User: The target is a MerR family transcriptional regulator from Comamonas: MPHYTTVHTSSLQIIDDDSLDAASLAQACQRNLDWVQARVVDGVLTPSTGTRNPEAVTSWRFAATCIVRARRVALLEHTYDADPQLAALTVDLMEEVLELRRRLHR

The starting minibinder is: MRRIERRFRGVPEGIESPEDALRAVRDLIRAVLEYLEEESEEGAAELFDEFREIGERYLDYLEANLGDPAIVSIVRELFRFVGEDHER

Predicted complex (target, then binder):
């Protein structure tokens, strides 16, 4: 049985506003749940919960930064037929560029 | 700026895989960003012009030597992505 840390509490709106579950992330990437699960297991995507146990897929939450990352990975895989690790490496470089440019204000 | 061209030539020769191709691009991007840290706005524009020129030569090399259209397309897109942030 998956370990649940999310309960029906007064903080649900903040979680819903700031993150997606795996099924919603899959829909945002125009992919299925199996794709998200595989990319978490492969280490390409990291849920905010921190666990990568595939049995926990229904409890995973994904922050806004991971949502953008996932969409970029999915697009590269689709557009260029990139294998997932090559797409992830490419997105890693894109993220590094954006972060460094932000710090340099350029 | 000859700094970027000299540093790019310092990466290992023998690009034999898509990962090798991306590693070389990564090294080029890091070199550009290191130099940008110390540059004026005019110097930064010149660095991005040099980066673009080196990128075109590198893409010609990859097309001639790897024969893998996927990695060539990805590297072309990555160079385009880096250049998109020139506009303010």
């Amino acid at each position: 049985m998956p370990h649940y840390t999310t309960v029906h509490t007064s903080s649900l709106q903040i979680i819903d506003d700031d993150s997606l579950d795996a099924a919603s992330l899959a829909q945002a990437c125009q992919r299925n749940l199996d794709w998200v699960q595989a990319r978490v297991v492969d280490g390409v995507l990291t849920p905010s919960t921190g666990t990568r146990n595939p049995e926990a897929v229904t409890s995973w939450r994904f922050a806004a930064t991971c949502i953008v990352r996932a969409r970029r990975v999915a697009l590269l895989e689709h557009t260029y037929d990139a294998d997932p690790q090559l797409a992830a490496l490419t997105v890693d470089l894109m993220e590094e560029v954006l972060e460094l440019r932000r710090r340099l204000h350029r | 700026m000859r700094r970027i061209e000299r540093r790019f030539r310092g990466v290992p020769e023998g690009i034999e895989s898509p990962e090798d191709a991306l590693r070389a691009v990564r090294d080029l991007i890091r070199a550009v960003l290191e130099y940008l840290e110390e540059e004026s706005e005019e110097g930064a524009a010149e660095l991005f012009d040099e980066f673009r020129e080196i990128g075109e030569r590198y893409l010609d090399y990859l097309e001639a030597n790897l024969g893998d259209p996927a990695i060539v397309s990805i590297v072309r897109e990555l160079f385009r992505f880096v250049g998109e942030d020139h506009e303010r």

All structures and outcomes here are computed predictions, judged at the binding interface, rather than measurements.

What do the binder changes Leu22Asn, Phe81Ile and Val82Gln do? On the target, Leu22 touches Leu86 and Leu89; Phe81 touches Arg72, Met94, Val97 and Leu98; and Val82 meets Val97 and Arg101.

Advisor: This design ranks far lower, so the start remains the working design. No reliable binding pose emerges. Two polar substitutions and a lost aromatic ring probably leave too little hydrophobic surface facing the target.

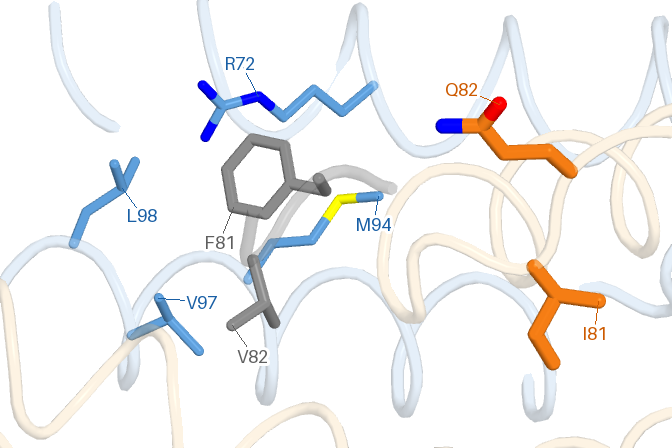
Phe81Ile and Val82Gln overlaid on the earlier pose, with old side chains gray, new ones orange, and target Arg72, Met94, Val97 and Leu98 blue. Here and below, any dashes link polar atoms that lie close in one sampled model; the text follows the consensus of the predictions, so the two can differ.

User: What about Ile29Leu, Ala44Glu and Ser73Val? Ile29 rests on target Val97 and Ser73 on Tyr80, while Ala44 grazes Arg106.

Advisor: It ranks much lower, with no convincing placement on the target. Even leucine's different branching might disturb the fit at Val97, but any of the three could be responsible.

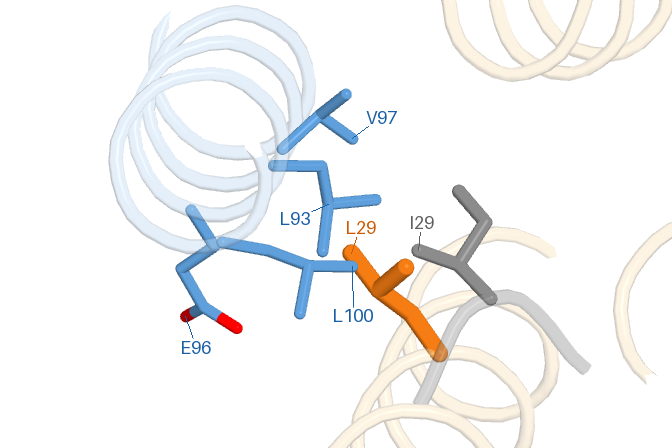
Ile29Leu beside target Leu93, Glu96, Val97 and Leu100.

User: And Leu22Ile, Arg26Lys and Phe81Tyr? Leu22 and Arg26 cover target leucines 86, 89 and 93, and Phe81 the patch around Met94.

Advisor: These also rank far lower, and the pose is uncertain. Though the changes are conservative, tyrosine's hydroxyl may suit that largely nonpolar patch poorly.

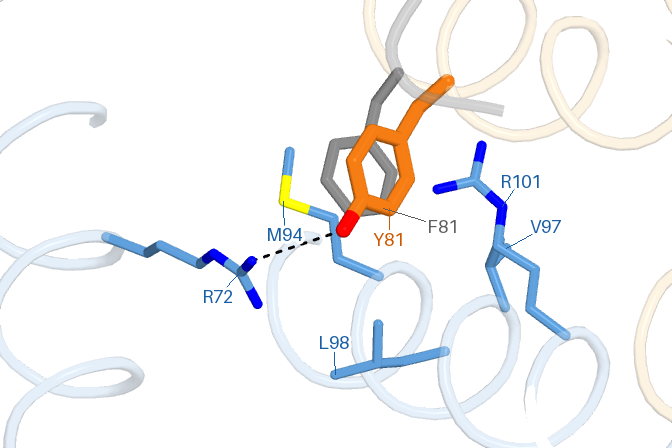
Phe81Tyr among target Arg72, Met94, Val97 and Leu98.

User: How do Arg26Leu, Asp85Glu and Arg88Lys fare? Arg26 touches target Leu93, Asp85 forms a salt bridge with Arg101, and Arg88 meets His105 and Arg106.

Advisor: They rank far lower. Leu26 retains Leu93, Glu85 trades the salt bridge for packing and a backbone hydrogen bond, and Lys88 only brushes Arg101. Binder Glu37 gains a salt bridge to Arg103 but leaves Leu104, and Ile29 leaves Val97, suggesting an unfavorable shift.

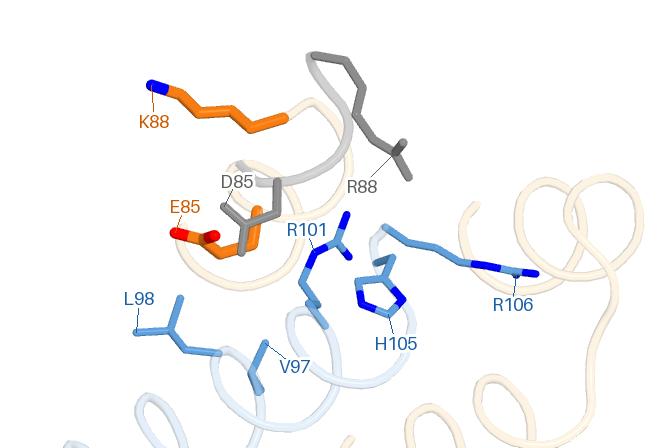
Asp85Glu and Arg88Lys near target Arg101, His105 and Arg106.

User: Consider Arg26Trp, Glu37Tyr and Ser73Met. The old residues touch target Leu93, Leu104 and Tyr80, respectively.

Advisor: The design ranks lower. Trp26 covers Leu93 and Glu96 and Met73 keeps Tyr80, but Tyr37 hardly reaches the target. Binder Ile29 loses Val97 and Phe81 loses Arg72, so the added bulk may hold the helices apart.

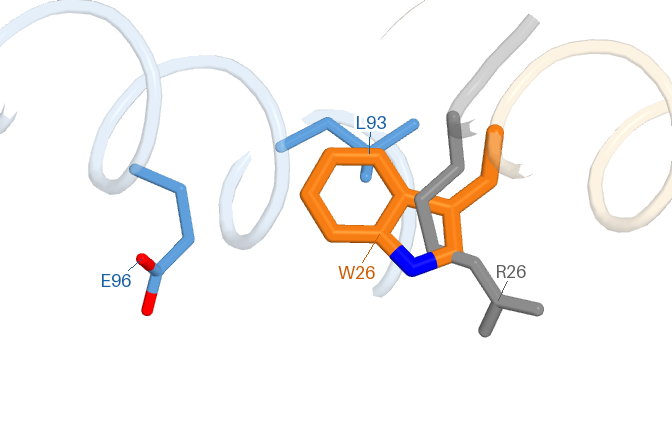
Arg26Trp beside target Leu93 and Glu96.

User: What of Ile29Trp, Glu37Met and Arg88Glu? Ile29 contacts target Val97, Glu37 meets Leu104, and Arg88 reaches His105 and Arg106.

Advisor: That ranks far lower and yields no dependable pose. Tryptophan may be too large for the space against Val97, though its effect isn't isolated.

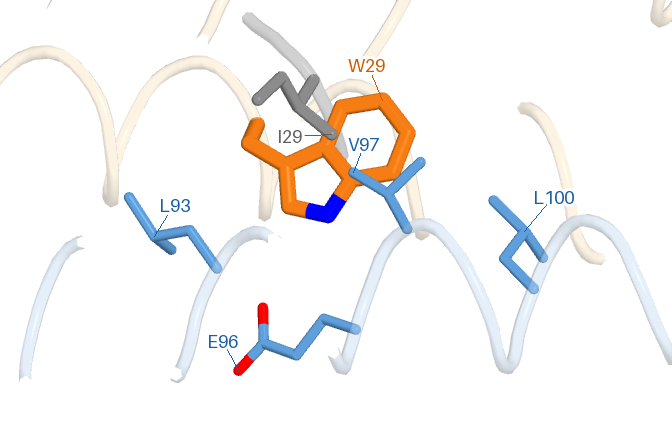
Ile29Trp near target Leu93, Val97 and Leu100.

User: And Ser73Gly, Ile74Val and Arg88Gln? Ser73 touches target Tyr80; Ile74 touches Tyr80, Leu86 and Thr90; and Arg88 hydrogen-bonds to His105's backbone.

Advisor: This ranks higher and becomes the working design. Val74 keeps all three partners, Gly73 just grazes Tyr80, Gln88 has no lasting contact, and binder Pro18 leaves Leu86. Smaller side chains may let this helix settle more comfortably beside Tyr80.

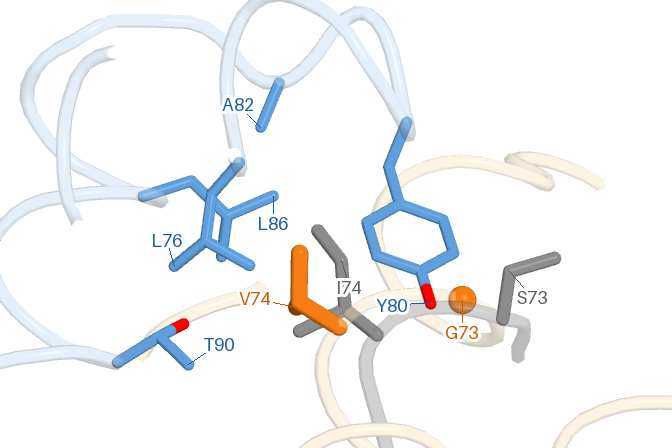
Ile74Val and Ser73Gly near target Tyr80, Leu86 and Thr90.

User: What about Ala24Gly, Ala64Glu and Leu66Met? None of the old residues consistently touches the target.

Advisor: The design ranks higher, so all three carry forward. The new residues make no steady contact either, and the interface doesn't explain the gain.

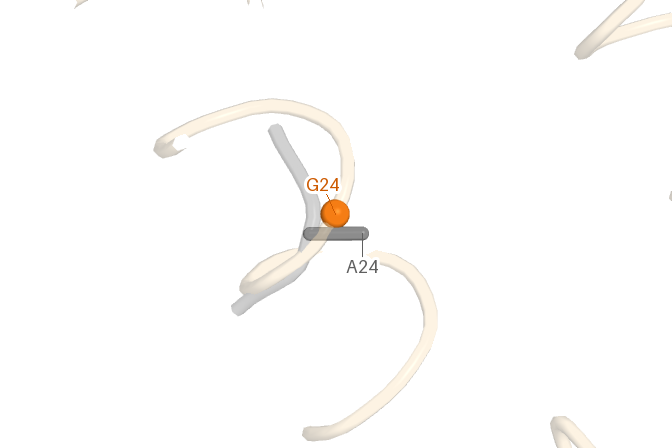
Ala24Gly, with no target residue close enough to show.

User: How about Glu37Ala, Gly55Ser and Ile71Leu? Glu37 lies against target Leu104, Gly55 is off the interface, and Ile71 brushes Leu86.

Advisor: Together they rank higher and join the working design. Ala37 keeps Leu104, Ser55 and Leu71 behave like their predecessors, and binder Arg30 gains Leu100. Alanine favors helices and may suit a leucine neighbor better than a charge does, but the credit is shared.

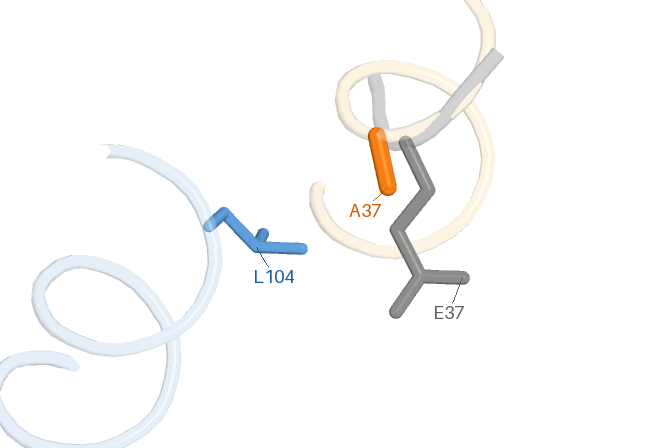
Glu37Ala beside target Leu104.

User: What happens with Gly73Ile, Glu77Trp and Asp85Arg? Gly73 grazes target Tyr80, Glu77 hydrogen-bonds to it, and Asp85 pairs with Arg101.

Advisor: The result ranks far lower, without a credible pose. Two bulky residues may crowd Tyr80, while Arg85 would put a positive charge beside the target's Arg101.

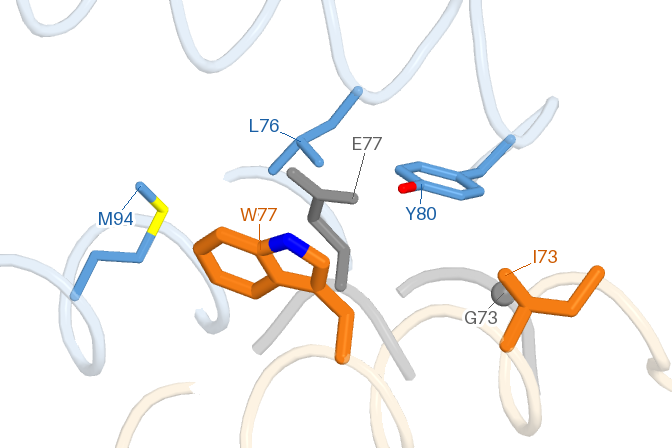
Glu77Trp and Gly73Ile near target Leu76, Tyr80 and Met94.

User: And Tyr35Phe, Gly83Leu and Asp85Ala? Only Asp85 has a steady target partner, its salt-bridged Arg101.

Advisor: The ranking is about level, and the working design stays. Ala85 still lies against Arg101, with a backbone hydrogen bond, while binder Arg30 loses Leu100. Phe35 and Leu83 remain off the interface. The salt bridge appears dispensable here.

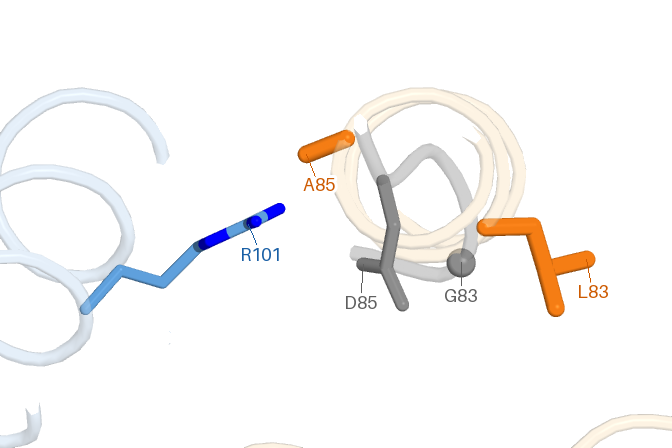
Asp85Ala and Gly83Leu near target Arg101.

User: Consider Glu19Asp, Leu71Tyr and Leu78Tyr. Glu19 touches target Leu89, Leu71 brushes Leu86, and Leu78 sits among Thr90, Leu93 and Met94.

Advisor: This ranks much lower. Asp19 scarcely reaches Leu89, Tyr71 rests on Leu86, and Tyr78 exchanges Thr90 for Val97. Binder Ile29, Arg30 and Leu33 all lose contacts, suggesting that the larger rings displace their helix.

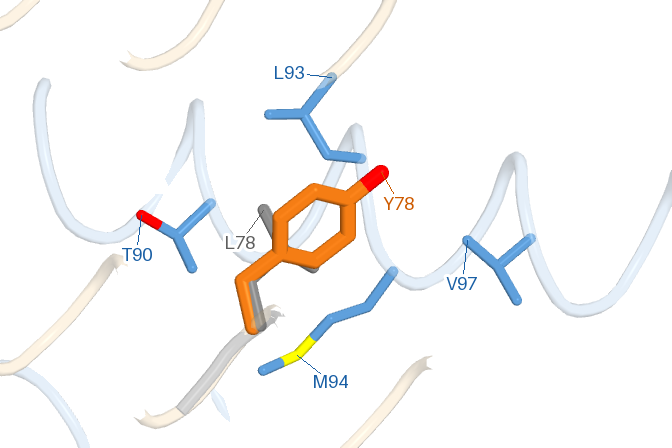
Leu78Tyr among target Thr90, Leu93, Met94 and Val97.

User: What do Arg26Lys, Ala70Lys and Phe81Met do? Arg26 touches target Leu93 and Glu96, Ala70 meets Ala82, and Phe81 spans Arg72, Met94, Val97 and Leu98.

Advisor: They rank far lower, despite new salt bridges from Lys26 to target Glu96 and from Lys70 to target Asp81. Met81 retains only Met94 and Val97. Charge pairs, which compete with water, probably cannot replace the ring's packing.

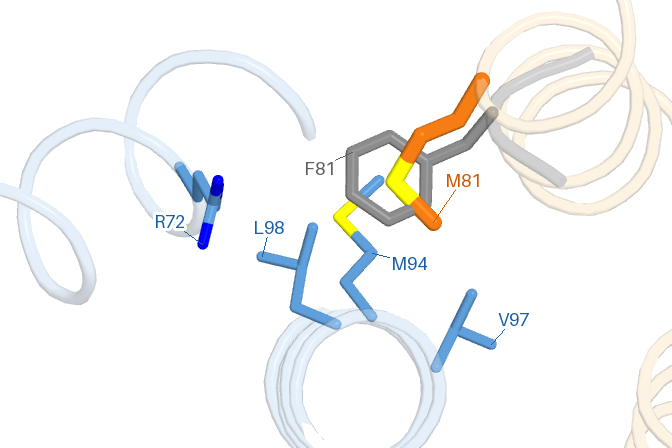
Phe81Met near target Arg72, Met94, Val97 and Leu98.

User: And Glu19Asp, Glu77Asn and Phe81Asp? The old residues contact target Leu89, Tyr80 and the Met94 patch, respectively.

Advisor: With these the design ranks far lower, and its placement is unresolved. Burying aspartate's charge against hydrophobic residues is a likely cause.

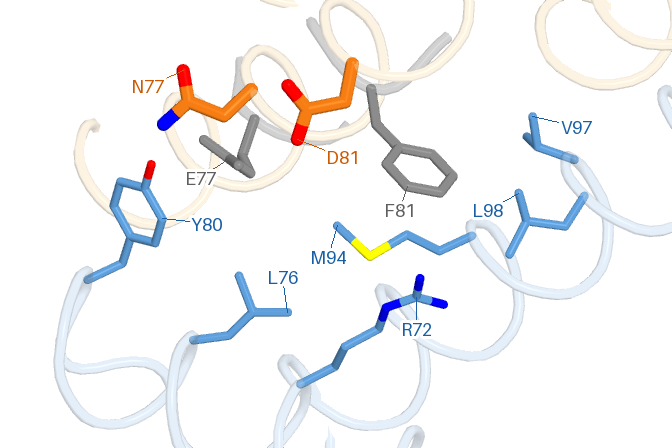
Phe81Asp and Glu77Asn overlaid on the earlier pose, near target Tyr80, Met94, Val97 and Leu98.

User: What about Ala31Ser, Glu64Ala and Val74Ile? Only Val74 steadily touches the target, at Tyr80, Leu86 and Thr90.

Advisor: It ranks much lower. Ile74 keeps those partners, but binder Leu22 loses Leu93, Arg30 loses Leu100 and Ala70 loses Ala82. The extra carbon may shift the binder, although the other changes could matter too.

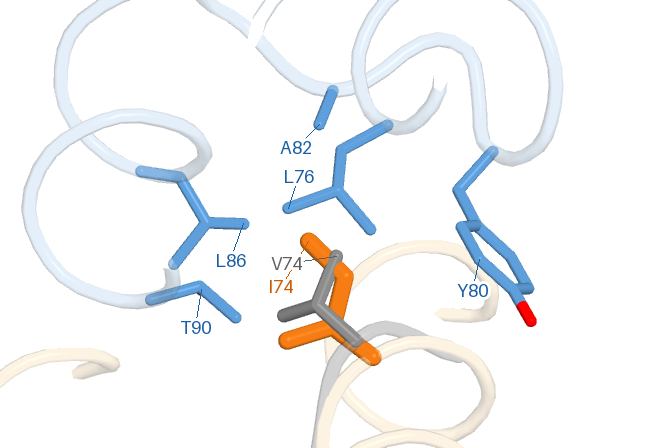
Val74Ile near target Tyr80, Ala82, Leu86 and Thr90.

User: How do Leu22Val, Glu77Met and Leu78Met fare? Leu22 touches target Leu89 and Leu93, Glu77 hydrogen-bonds to Tyr80, and Leu78 meets Thr90, Leu93 and Met94.

Advisor: They rank about the same and aren't kept. Val22 retains Leu89 while binder Val25 picks up Leu93, Met77 touches Tyr80 without the hydrogen bond, and Met78 keeps leucine's partners. Flexible methionines may offset packing lost elsewhere, including Phe81's with target Arg72.

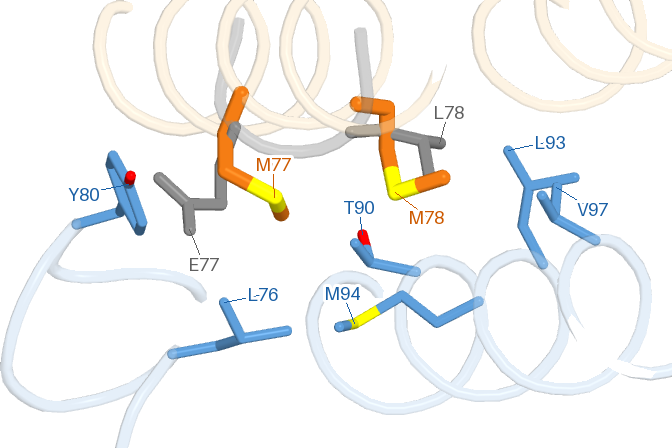
Leu78Met and Glu77Met near target Tyr80, Thr90, Leu93 and Met94.

User: And Leu33Val, Val74Leu and Phe81Val? Leu33 covers target Val97, Leu100 and Arg101, Val74 sits by Tyr80, and Phe81 spans the Met94 patch.

Advisor: This design ranks lower. Val33 keeps only Leu100, Leu74 trades Tyr80 for Leu76 and Ala82, and Val81 loses Arg72 while gaining a backbone hydrogen bond to Arg101. The shorter valines probably cover the target helix less fully.

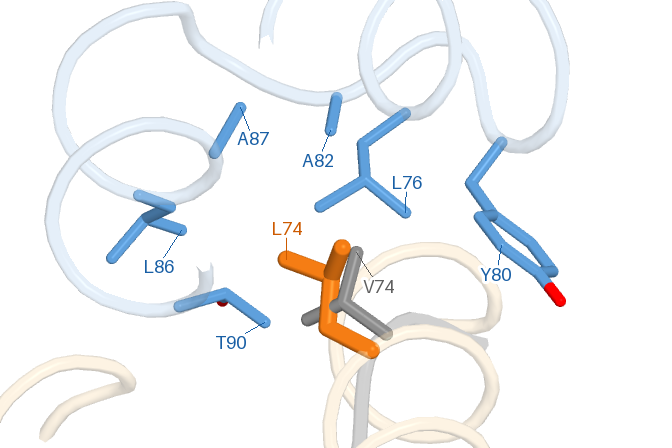
Val74Leu among target Leu76, Tyr80, Ala82, Leu86 and Thr90.

User: What of Arg30Lys, Ala37Glu and Phe81Tyr? Arg30 pairs with target Glu96 and touches Leu100, Ala37 meets Leu104, and Phe81 covers the Met94 patch.

Advisor: These rank lower. Lys30 loses the salt bridge, Glu37 keeps Leu104, and Tyr81 loses Arg72 and Val97 while adding a backbone hydrogen bond to Arg101. Both lysine's shorter reach and the ring's reduced packing may contribute.

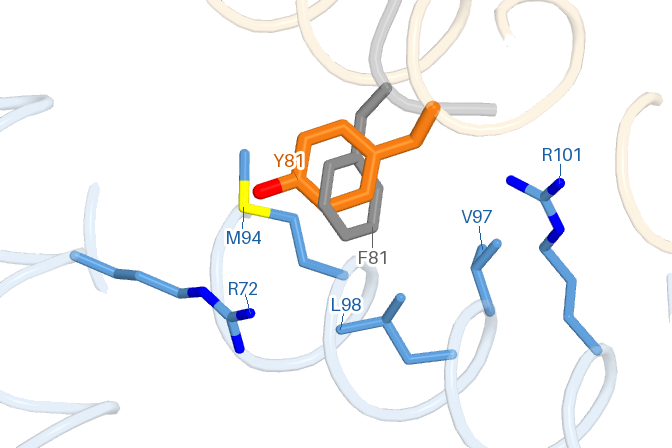
Phe81Tyr near target Arg72, Met94, Val97, Leu98 and Arg101.

User: Which design is best overall, and what does this target want?

Advisor: The best is the working design: MRRIERRFRGVPEGIESPEDALRGVRDLIRAVLEYLAEESEEGAAELFDEFREISERYLDYLEENMGDPALVGVVRELFRFVGEDHEQ

It carries Ala24Gly, Glu37Ala, Gly55Ser, Ala64Glu, Leu66Met, Ile71Leu, Ser73Gly, Ile74Val and Arg88Gln. It ranks far higher than the start, with a confidently predicted interface.

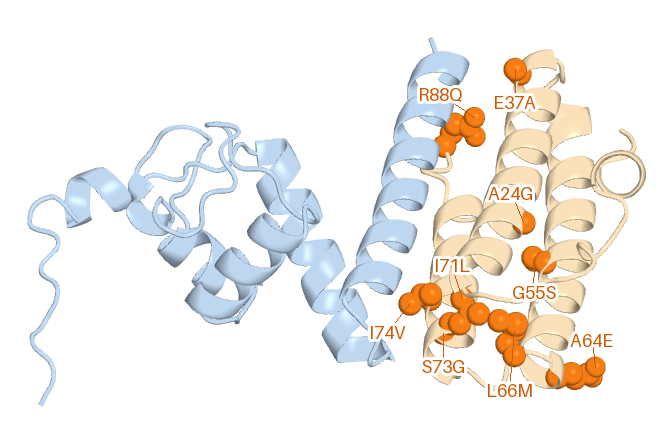
The final complex, with the target pale blue, the binder pale orange and changed side chains as orange spheres.

The predictions favor two binder helices laying closely fitted hydrophobic side chains along the target helix from Leu86 to Leu104. Binder Leu22, Ile29 and Leu33 supply one side, and Val74, Leu78 and Phe81 the other. Every design replacing Phe81 or Arg26 ranks lower, although changes always come in groups, so individual preferences are inferences.

At the edges, they favor the long reach of binder Arg26 and Arg30 toward target Glu96, and small residues at binder positions 37, 70, 73 and 74. Methionine seems tolerated at 77 and 78, as does alanine at 85.

They disfavor large aromatics at binder positions 29 and 78, crowding beside target Tyr80, polar or smaller replacements for Phe81, and positive charge facing target Arg101. New salt bridges are not predicted to rescue binding when the central packing suffers.